# Minibinder design against a Maf family nucleotide pyrophosphatase

A helical proline with an arginine close by on either side is the most distinctive residue of this site on a Maf family nucleotide pyrophosphatase from Bacteroidota. The site also takes in several glutamines of the same helix, a short strand and loops bearing both kinds of charge.

Target sequence: MQTPLVLASRSPRRQQLLQTLGIPFSIQVQDTPEDYPEGMLAAEVPPYLAQKKAQAMLPILTQGQWLITADTDVILDGTVLGKPNDLGEAAALLRQMSGRTHDVVTGVCVANLEGAFHTFSDTTKVRFRALSEEMIAYYLQHFRPLDKAGAYGVQEWIGMVAIEGIEGCFYNVMGLPVQRLFMLLQTLLPPEVLYAGRF

Starting design, a helical minibinder of 86 residues: MYEEVKEAFYEVLGEYEEDINEELRMLGWPSIEGILDILKLFEDPENMVELAIDYAEEFARESPPFREAYEELEERLEELLEEVRQ

Computed backbone of the complex, before any changes:
């Protein structure tokens, strides 16, 4: 049976987060190019890439479905902190964020076959305490965050012991700003779909 | 295909299920059952199996005590991927 929503993400965290909304959805993924124009502001890249993915994947939809795509970056001083290639790079990224506030920006696009593209971004500020070398080594030894932008997961040990404050959506830091997404879906879906109770 | 993936998870990991679920919880992951619930949401069996392989690879990297079990699971899932591609 056809679902009203299709999530185009390989991220298990995004899949789990969307599931908590109780709206029926299915998952379909496709590799898409992640290049973007040279000189684009760091904060503009996530919504650009989310929309680019939605455009590429639009053909997978059937009429009546909404496609959801997302892209998340960790940004410090206007610079994107990507995924580390090894534990040495992970340590360097953590040292850069130590004692400072960084932005987590997620772009989301919700699109349909009629050519509607609802693109937004959500920014959450995350303040780290100073990280000792002992803390960094411990975190890297036990969690190995090589698959994560910024070399950390907010839900992991480091989020509990090192984050002094968050301004904005906590779930955005996990990879999907579900509060903002739900508000958008309220404008697009009838109440019986929005409140289907499919947890 | 989902049933075959589910069978592979439990046949390989089942004897360790309690310990694996505790470790997954500590790492912020769903339980084995929760992971399978997510995989069930895939419309394309090839995509589902590909993601399951990605999970097994990541778990093998993150879990020294269960690395061999996750590597066995990965091998089983790769066989299923070849089947779905034919």
């Amino acid at each position: 049976m056809q679902t009203p929503l299709v999530l185009a993400s390989r991220s298990p965290r995004r899949q789990q987060l969307l599931q908590t909304l109780g709206i029926p959805f299915s998952i379909q993924v496709q590799d898409t190019p992640e290049d973007y124009p040279e000189g684009m502001l760091a904060a503009e890249v996530p919504p650009y890439l989310a929309q680019k993915k939605a455009q590429a994947m639009l053909p997978i939809l059937t009429q009546g479905q909404w496609l959801i795509t997302a892209d998340t970056d960790v940004i410090l001083d206007g610079t994107v902190l990507g995924k580390p290639n090894d534990l040495g790079e992970a340590a360097a990224l953590l040292r850069q964020m130590s004692g400072r506030t960084h932005d987590v920006v997620t772009g989301v696009c919700v699109a349909n076959l009629e050519g509607a593209f609802h693109t937004f971004s959500d920014t959450t500020k995350v303040r780290f305490r100073a990280l000792s070398e002992e803390m960094i080594a411990y975190y890297l030894q036990h969690f190995r965050p090589l698959d994560k932008a910024g070399a950390y997961g907010v839900q992991e040990w480091i989020g509990m012991v090192a984050i002094e404050g968050i301004e904005g959506c906590f779930y955005n830091v996990m990879g999907l700003p579900v509060q903002r997404l739900f508000m958008l879906l309220q404008t697009l879906l009838p109440p019986e779909v929005l409140y289907a109770g499919r947890f | 295909m989902y049933e075959e993936v589910k069978e592979a998870f439990y046949e390989v990991l089942g004897e360790y299920e309690e310990d694996i679920n505790e470790e997954l919880r500590m790492l912020g992951w769903p339980s084995i059952e929760g992971i399978l619930d997510i995989l069930k949401l895939f419309e394309d069996p090839e995509n589902m199996v590909e993601l399951a392989i990605d999970y097994a690879e990541e778990f093998a990297r993150e879990s020294p005590p269960f690395r061999e079990a996750y590597e066995e699971l990965e091998e089983r899932l790769e066989e299923l991927l070849e089947e779905v591609r034919q």

All structures and changes in binding described here are computed predictions, and none has been checked by experiment. Each round mutates the parent, meaning the best design so far, and is compared with it.

Round 1. Mutating binder Leu51 to Lys, in helix 4, is predicted to impair binding. Neither the starting design nor the variant can be placed reliably on the target, so contacts cannot explain the cost of this long, charged side chain. Leu51 stays.

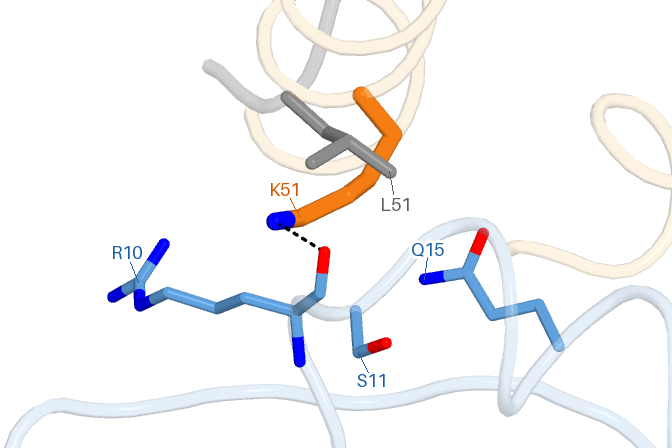
Binder Leu51 to Lys, with the old side chain in gray, the new one in orange and target Arg10, Ser11 and Gln15 in blue. In every panel, a dashed line is a polar contact in that particular model; the text goes by what most predictions agree on, which may be fewer bonds.

Round 2. Tyr55 to Ala, also in binder helix 4, is predicted to impair binding. The mutation removes an aromatic ring and its hydroxyl, but with both complexes uncertain, no particular contact can be blamed. The parent is unchanged.

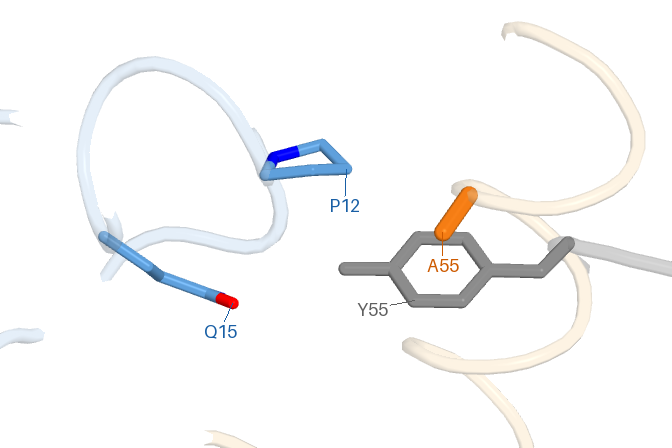
Binder Tyr55 to Ala, shown with target Pro12 and Gln15.

Round 3. In binder helix 3, Leu41 to Ile impairs predicted binding and is dropped. Isoleucine has the same size as leucine but branches closer to the backbone. Again there is no dependable model of the complex to show why that matters.

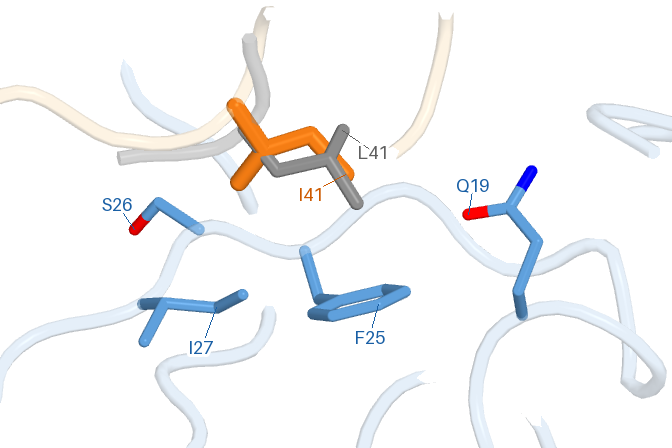
Binder Leu41 to Ile, with target Gln19, Phe25, Ser26 and Ile27.

Round 4. Binder Leu51 to Val is predicted to improve binding, and the variant becomes the parent. The binder now takes a defined position, in which Val51 only grazes target Arg10 and Val29. Since lysine fares worse than leucine and valine better, a compact nonpolar side chain may let helix 4 settle against the target. The light contacts alone do not explain the gain.

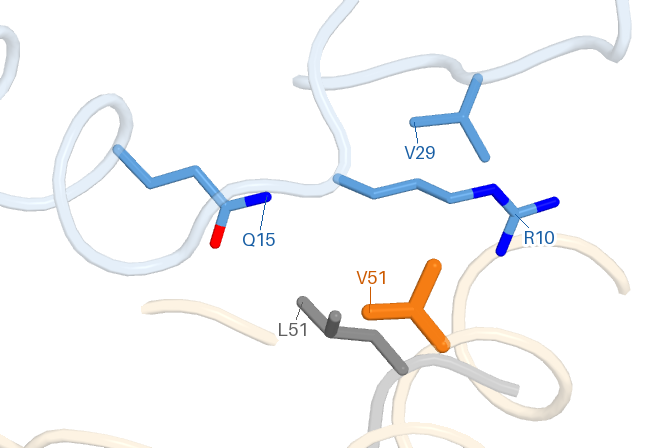
Binder Leu51 to Val, with target Arg10, Gln15 and Val29.

Round 5. Phe42 to Tyr, in the binder loop after helix 3, is predicted to impair binding. Both rings rest against target Ile27 and Val29, and tyrosine adds a hydrogen bond to target Gln15. Elsewhere, however, binder Asp54 loses its salt bridge to target Arg10, which may outweigh the new bond. The parent keeps Phe42.

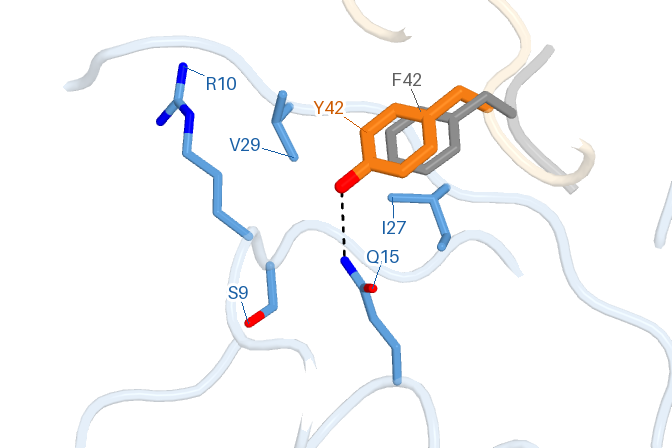
Binder Phe42 to Tyr, among target Arg10, Gln15, Ile27 and Val29.

Round 6. Changing Ile38 to Asp in binder helix 3 is predicted to impair binding severely. Isoleucine lies against target Gln15, whereas the aspartate variant has no reliable placement at all. A short, charged side chain probably cannot supply the same packing and is costly to shield from water. Ile38 is retained.

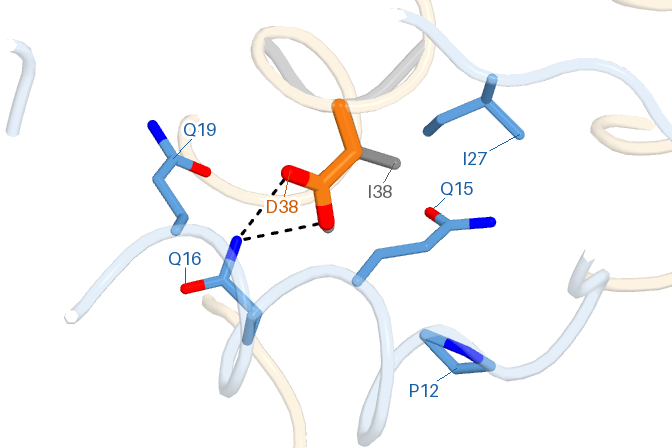
Binder Ile38 to Asp, with target Pro12, Gln15, Gln16, Gln19 and Ile27.

Round 7. Met26 to Phe, in binder helix 2, leaves predicted binding about the same. Methionine brushes target Phe143 and Glu156, while the new ring sits more fully against Phe143. Pairing the two aromatic side chains brings no evident benefit, and the parent stands.

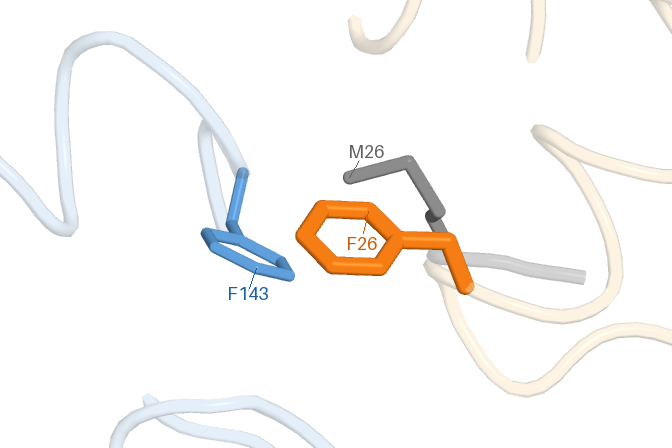
Binder Met26 to Phe, beside target Phe143.

Round 8. Binder Trp29 to Phe, Ile38 to Phe and Phe42 to Tyr are together predicted to impair binding greatly. In the parent, loop residue Trp29 covers target Pro12, Ile38 meets target Gln15, and Phe42 meets target Ile27 and Val29. The variant loses its defined position and is discarded. Tyr42 is already unfavorable alone, but the larger loss cannot be assigned to any one mutation.

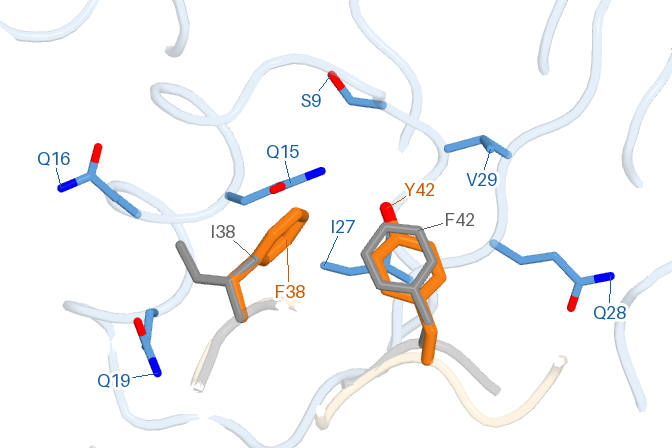
Binder Ile38 to Phe and Phe42 to Tyr, laid onto the parent's pose, with target Gln15, Gln16, Gln19, Ile27 and Val29.

Round 9. Combining Asp54 to Asn, Tyr55 to Pro and Glu58 to Asn in binder helix 4 sharply impairs predicted binding. The parent's Asp54 forms a salt bridge with target Arg10, its Tyr55 rests on target Pro12 and hydrogen-bonds to Gln15, and its Glu58 lies against the like-charged target Asp147. The variant cannot be placed with confidence and is not kept. Losing the charge pair and putting proline in a helix are both plausible causes, which this round does not separate.

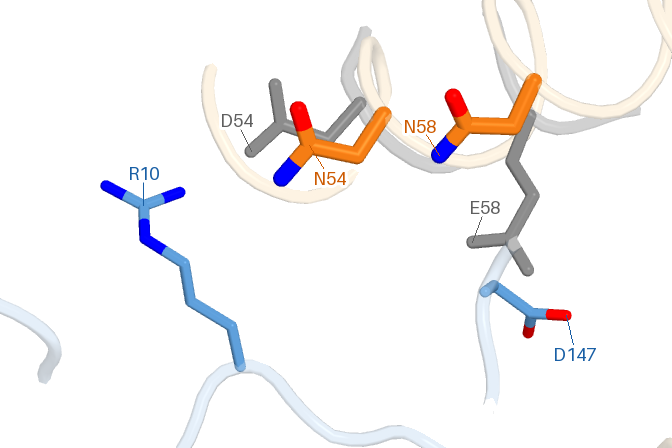
Binder Asp54 to Asn and Glu58 to Asn, laid onto the parent's pose, with target Arg10 and Asp147.

Round 10. Binder Met26 to Tyr is predicted to make little difference to binding. Like phenylalanine, tyrosine turns a glancing contact with target Phe143 into closer packing. Two rings with the same result suggest that extra contact here counts for little, and Met26 remains.

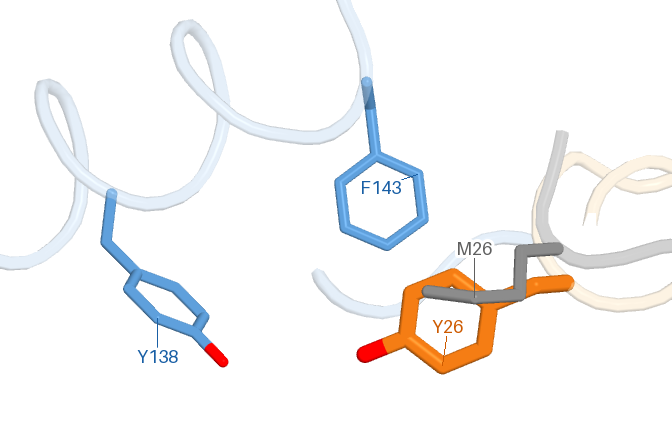
Binder Met26 to Tyr, with target Tyr138 and Phe143.

Round 11. Binder Phe42 to Ala is predicted to improve binding greatly, giving a new parent. Alanine still touches target Ile27 but no longer Val29, and the binder shifts. Binder Leu27 gains a backbone hydrogen bond to target Arg13, and binder Trp29 now lies against target Arg13 and Gln16. In exchange, binder Leu27, Ile38 and Glu58 give up packing against target Phe143, Gln15 and Asp147, respectively. A bulky ring at position 42, whether phenylalanine or tyrosine, probably keeps the binder from this better fit on the target helix.

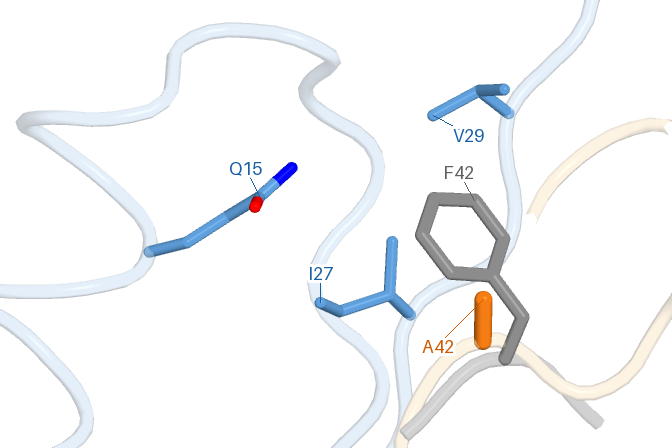
Binder Phe42 to Ala, with target Gln15, Ile27 and Val29.

Round 12. Binder Tyr55 to Phe improves predicted binding and is carried forward. The ring stays on target Pro12, while the hydrogen bond to target Gln15 disappears with the hydroxyl. Aromatic faces pack well against proline, and the bond may not have repaid the cost of taking the hydroxyl out of water. The loss with alanine in round 2 also fits the ring being the useful part.

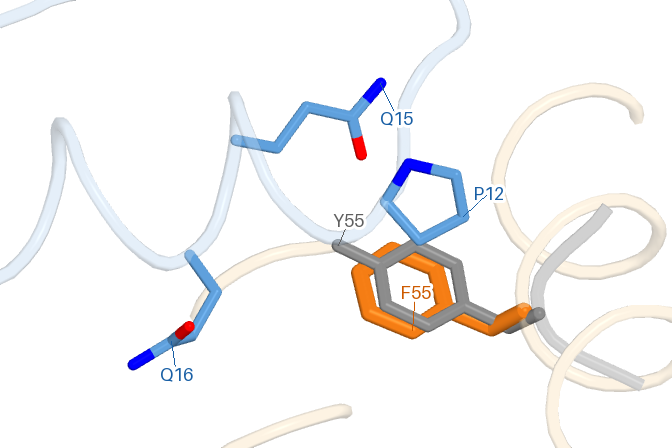
Binder Tyr55 to Phe, with target Pro12, Gln15 and Gln16.

Round 13. With binder Leu41 to Asn, predicted binding is essentially unchanged. Both residues lie against target Phe25 and Ile27 and share a main-chain hydrogen bond with Ile27. Asparagine adds a hydrogen bond to target Gln19 and contact with Ser26, and binder Phe55 reaches target Gln15. These additions may only offset the loss of leucine's nonpolar surface. The parent keeps Leu41.

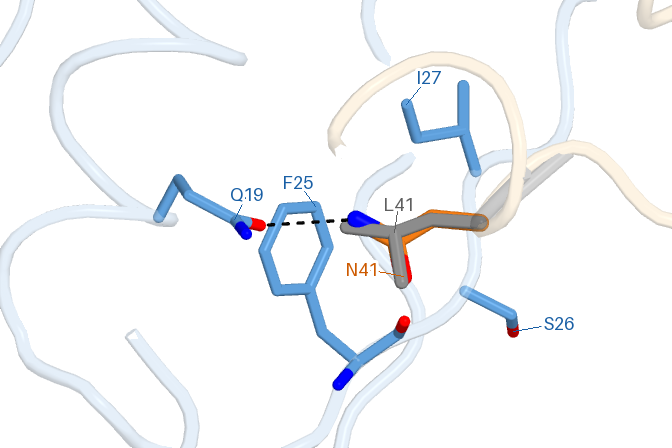
Binder Leu41 to Asn, with target Gln19, Phe25, Ser26 and Ile27.

Round 14. Binder Glu22 to Arg, Leu41 to Asn and Glu43 to Ala are jointly predicted to leave binding about level. Position 22, in helix 2, has no lasting target contact before or after. Asn41 again hydrogen-bonds to target Gln19, and binder Phe55 again meets target Gln15. Loop position 43, previously without a steady partner, gains a main-chain hydrogen bond to target Ile27. The extra bonds yield no net advantage, and the set is not adopted.

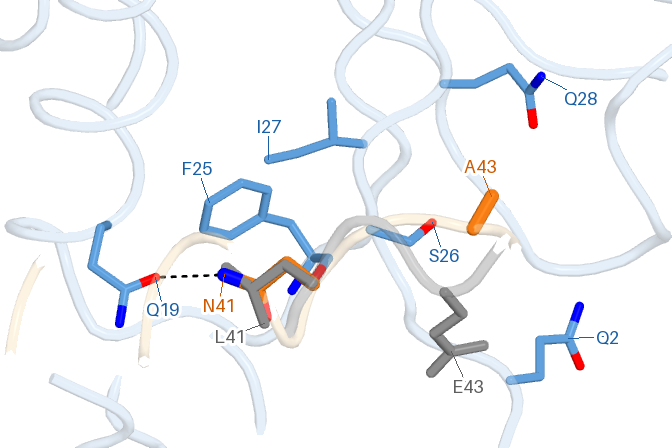
Binder Leu41 to Asn and Glu43 to Ala, with target Gln19 and Phe25 through Gln28.

Round 15. Binder Ile38 to Ser is predicted to impair binding by a wide margin. In the current parent, isoleucine fits against target Gln16 and Gln19, which serine scarcely reaches. Together with the aspartate result, this suggests that the position needs nonpolar bulk even though its partners are polar, since glutamine's methylene groups offer a packing surface. Ile38 stays.

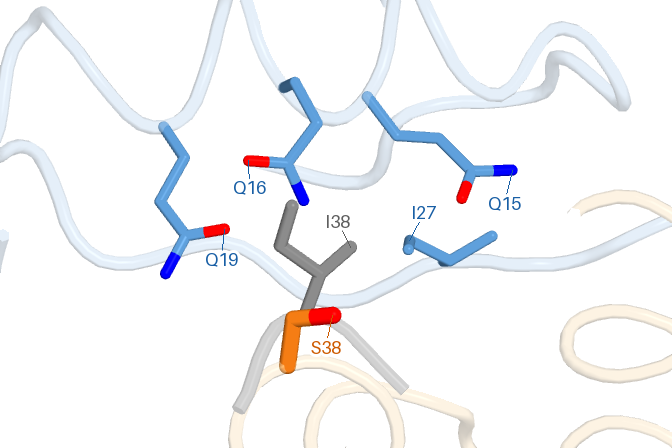
Binder Ile38 to Ser, with target Gln15, Gln16, Gln19 and Ile27.

Round 16. Together, binder Leu41 to Asn, Met48 to Leu and Phe59 to Leu are predicted to improve binding, and all three are kept. Asn41 preserves leucine's strand contacts and adds target Ser26 and the hydrogen bond to Gln19, while binder Ile38 regains target Gln15. Positions 48 and 59, in helix 4, make no persistent target contact in either form. Because Asn41 alone is neutral, the gain appears to need one or both leucines, perhaps through packing within the binder, though the contacts do not settle this.

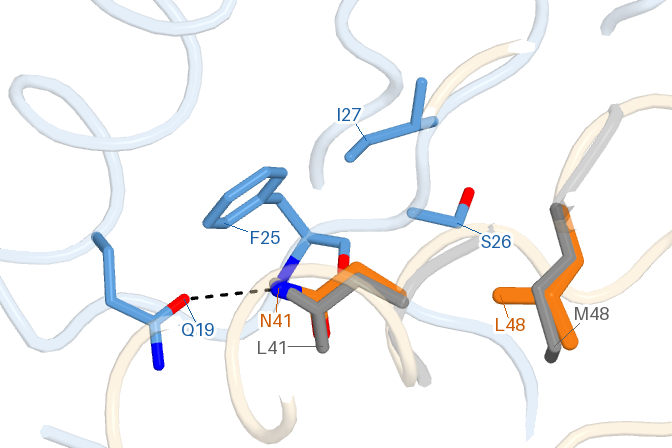
Binder Leu41 to Asn and Met48 to Leu, with target Gln19, Phe25, Ser26 and Ile27.

## Final design

The best design overall comes from round 16 and carries Leu41 to Asn, Phe42 to Ala, Met48 to Leu, Leu51 to Val, Tyr55 to Phe and Phe59 to Leu. It is predicted to bind far better than the start, with a confidently modelled interface.

Final sequence: MYEEVKEAFYEVLGEYEEDINEELRMLGWPSIEGILDILKNAEDPENLVEVAIDFAEELARESPPFREAYEELEERLEELLEEVRQ

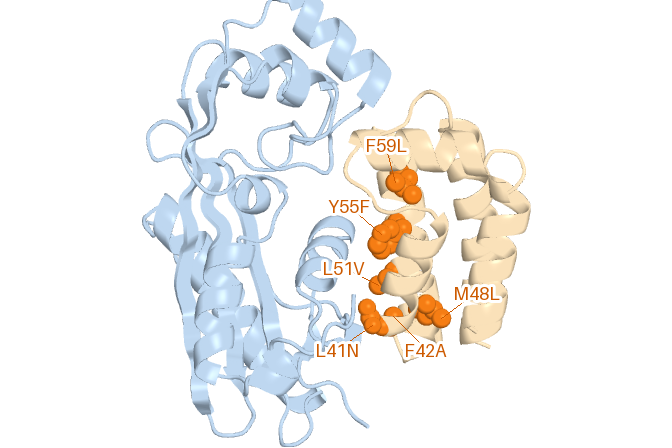
The whole final complex, with the target in pale blue, the binder in pale orange and side chains that differ from the start as orange spheres.

## What the target wants

The predictions favor nonpolar packing along the target helix from Pro12 to Gln19. Binder Trp29 and Phe55 set aromatic rings against the proline, and Ile38 supplies aliphatic bulk against the glutamines. Near target Ile27 and Val29, small side chains are favored, with alanine at binder position 42 and valine at 51. Binder position 41 holds the target strand through its backbone and accepts leucine or asparagine, the latter doing best alongside Leu48 and Leu59.

Around this core, the final model pairs binder Asp54, Glu58, Arg61 and Glu62 with target Arg10, Lys148, Asp147 and Arg13, respectively, although no round tests one of these salt bridges in isolation.

On the binder, the predictions disfavor short polar or acidic residues at 38, aromatic rings at 42, lysine at 51 and loss of the ring at 55. They give no reward for a ring at 26, and an added hydrogen bond is not by itself a sign of better predicted binding.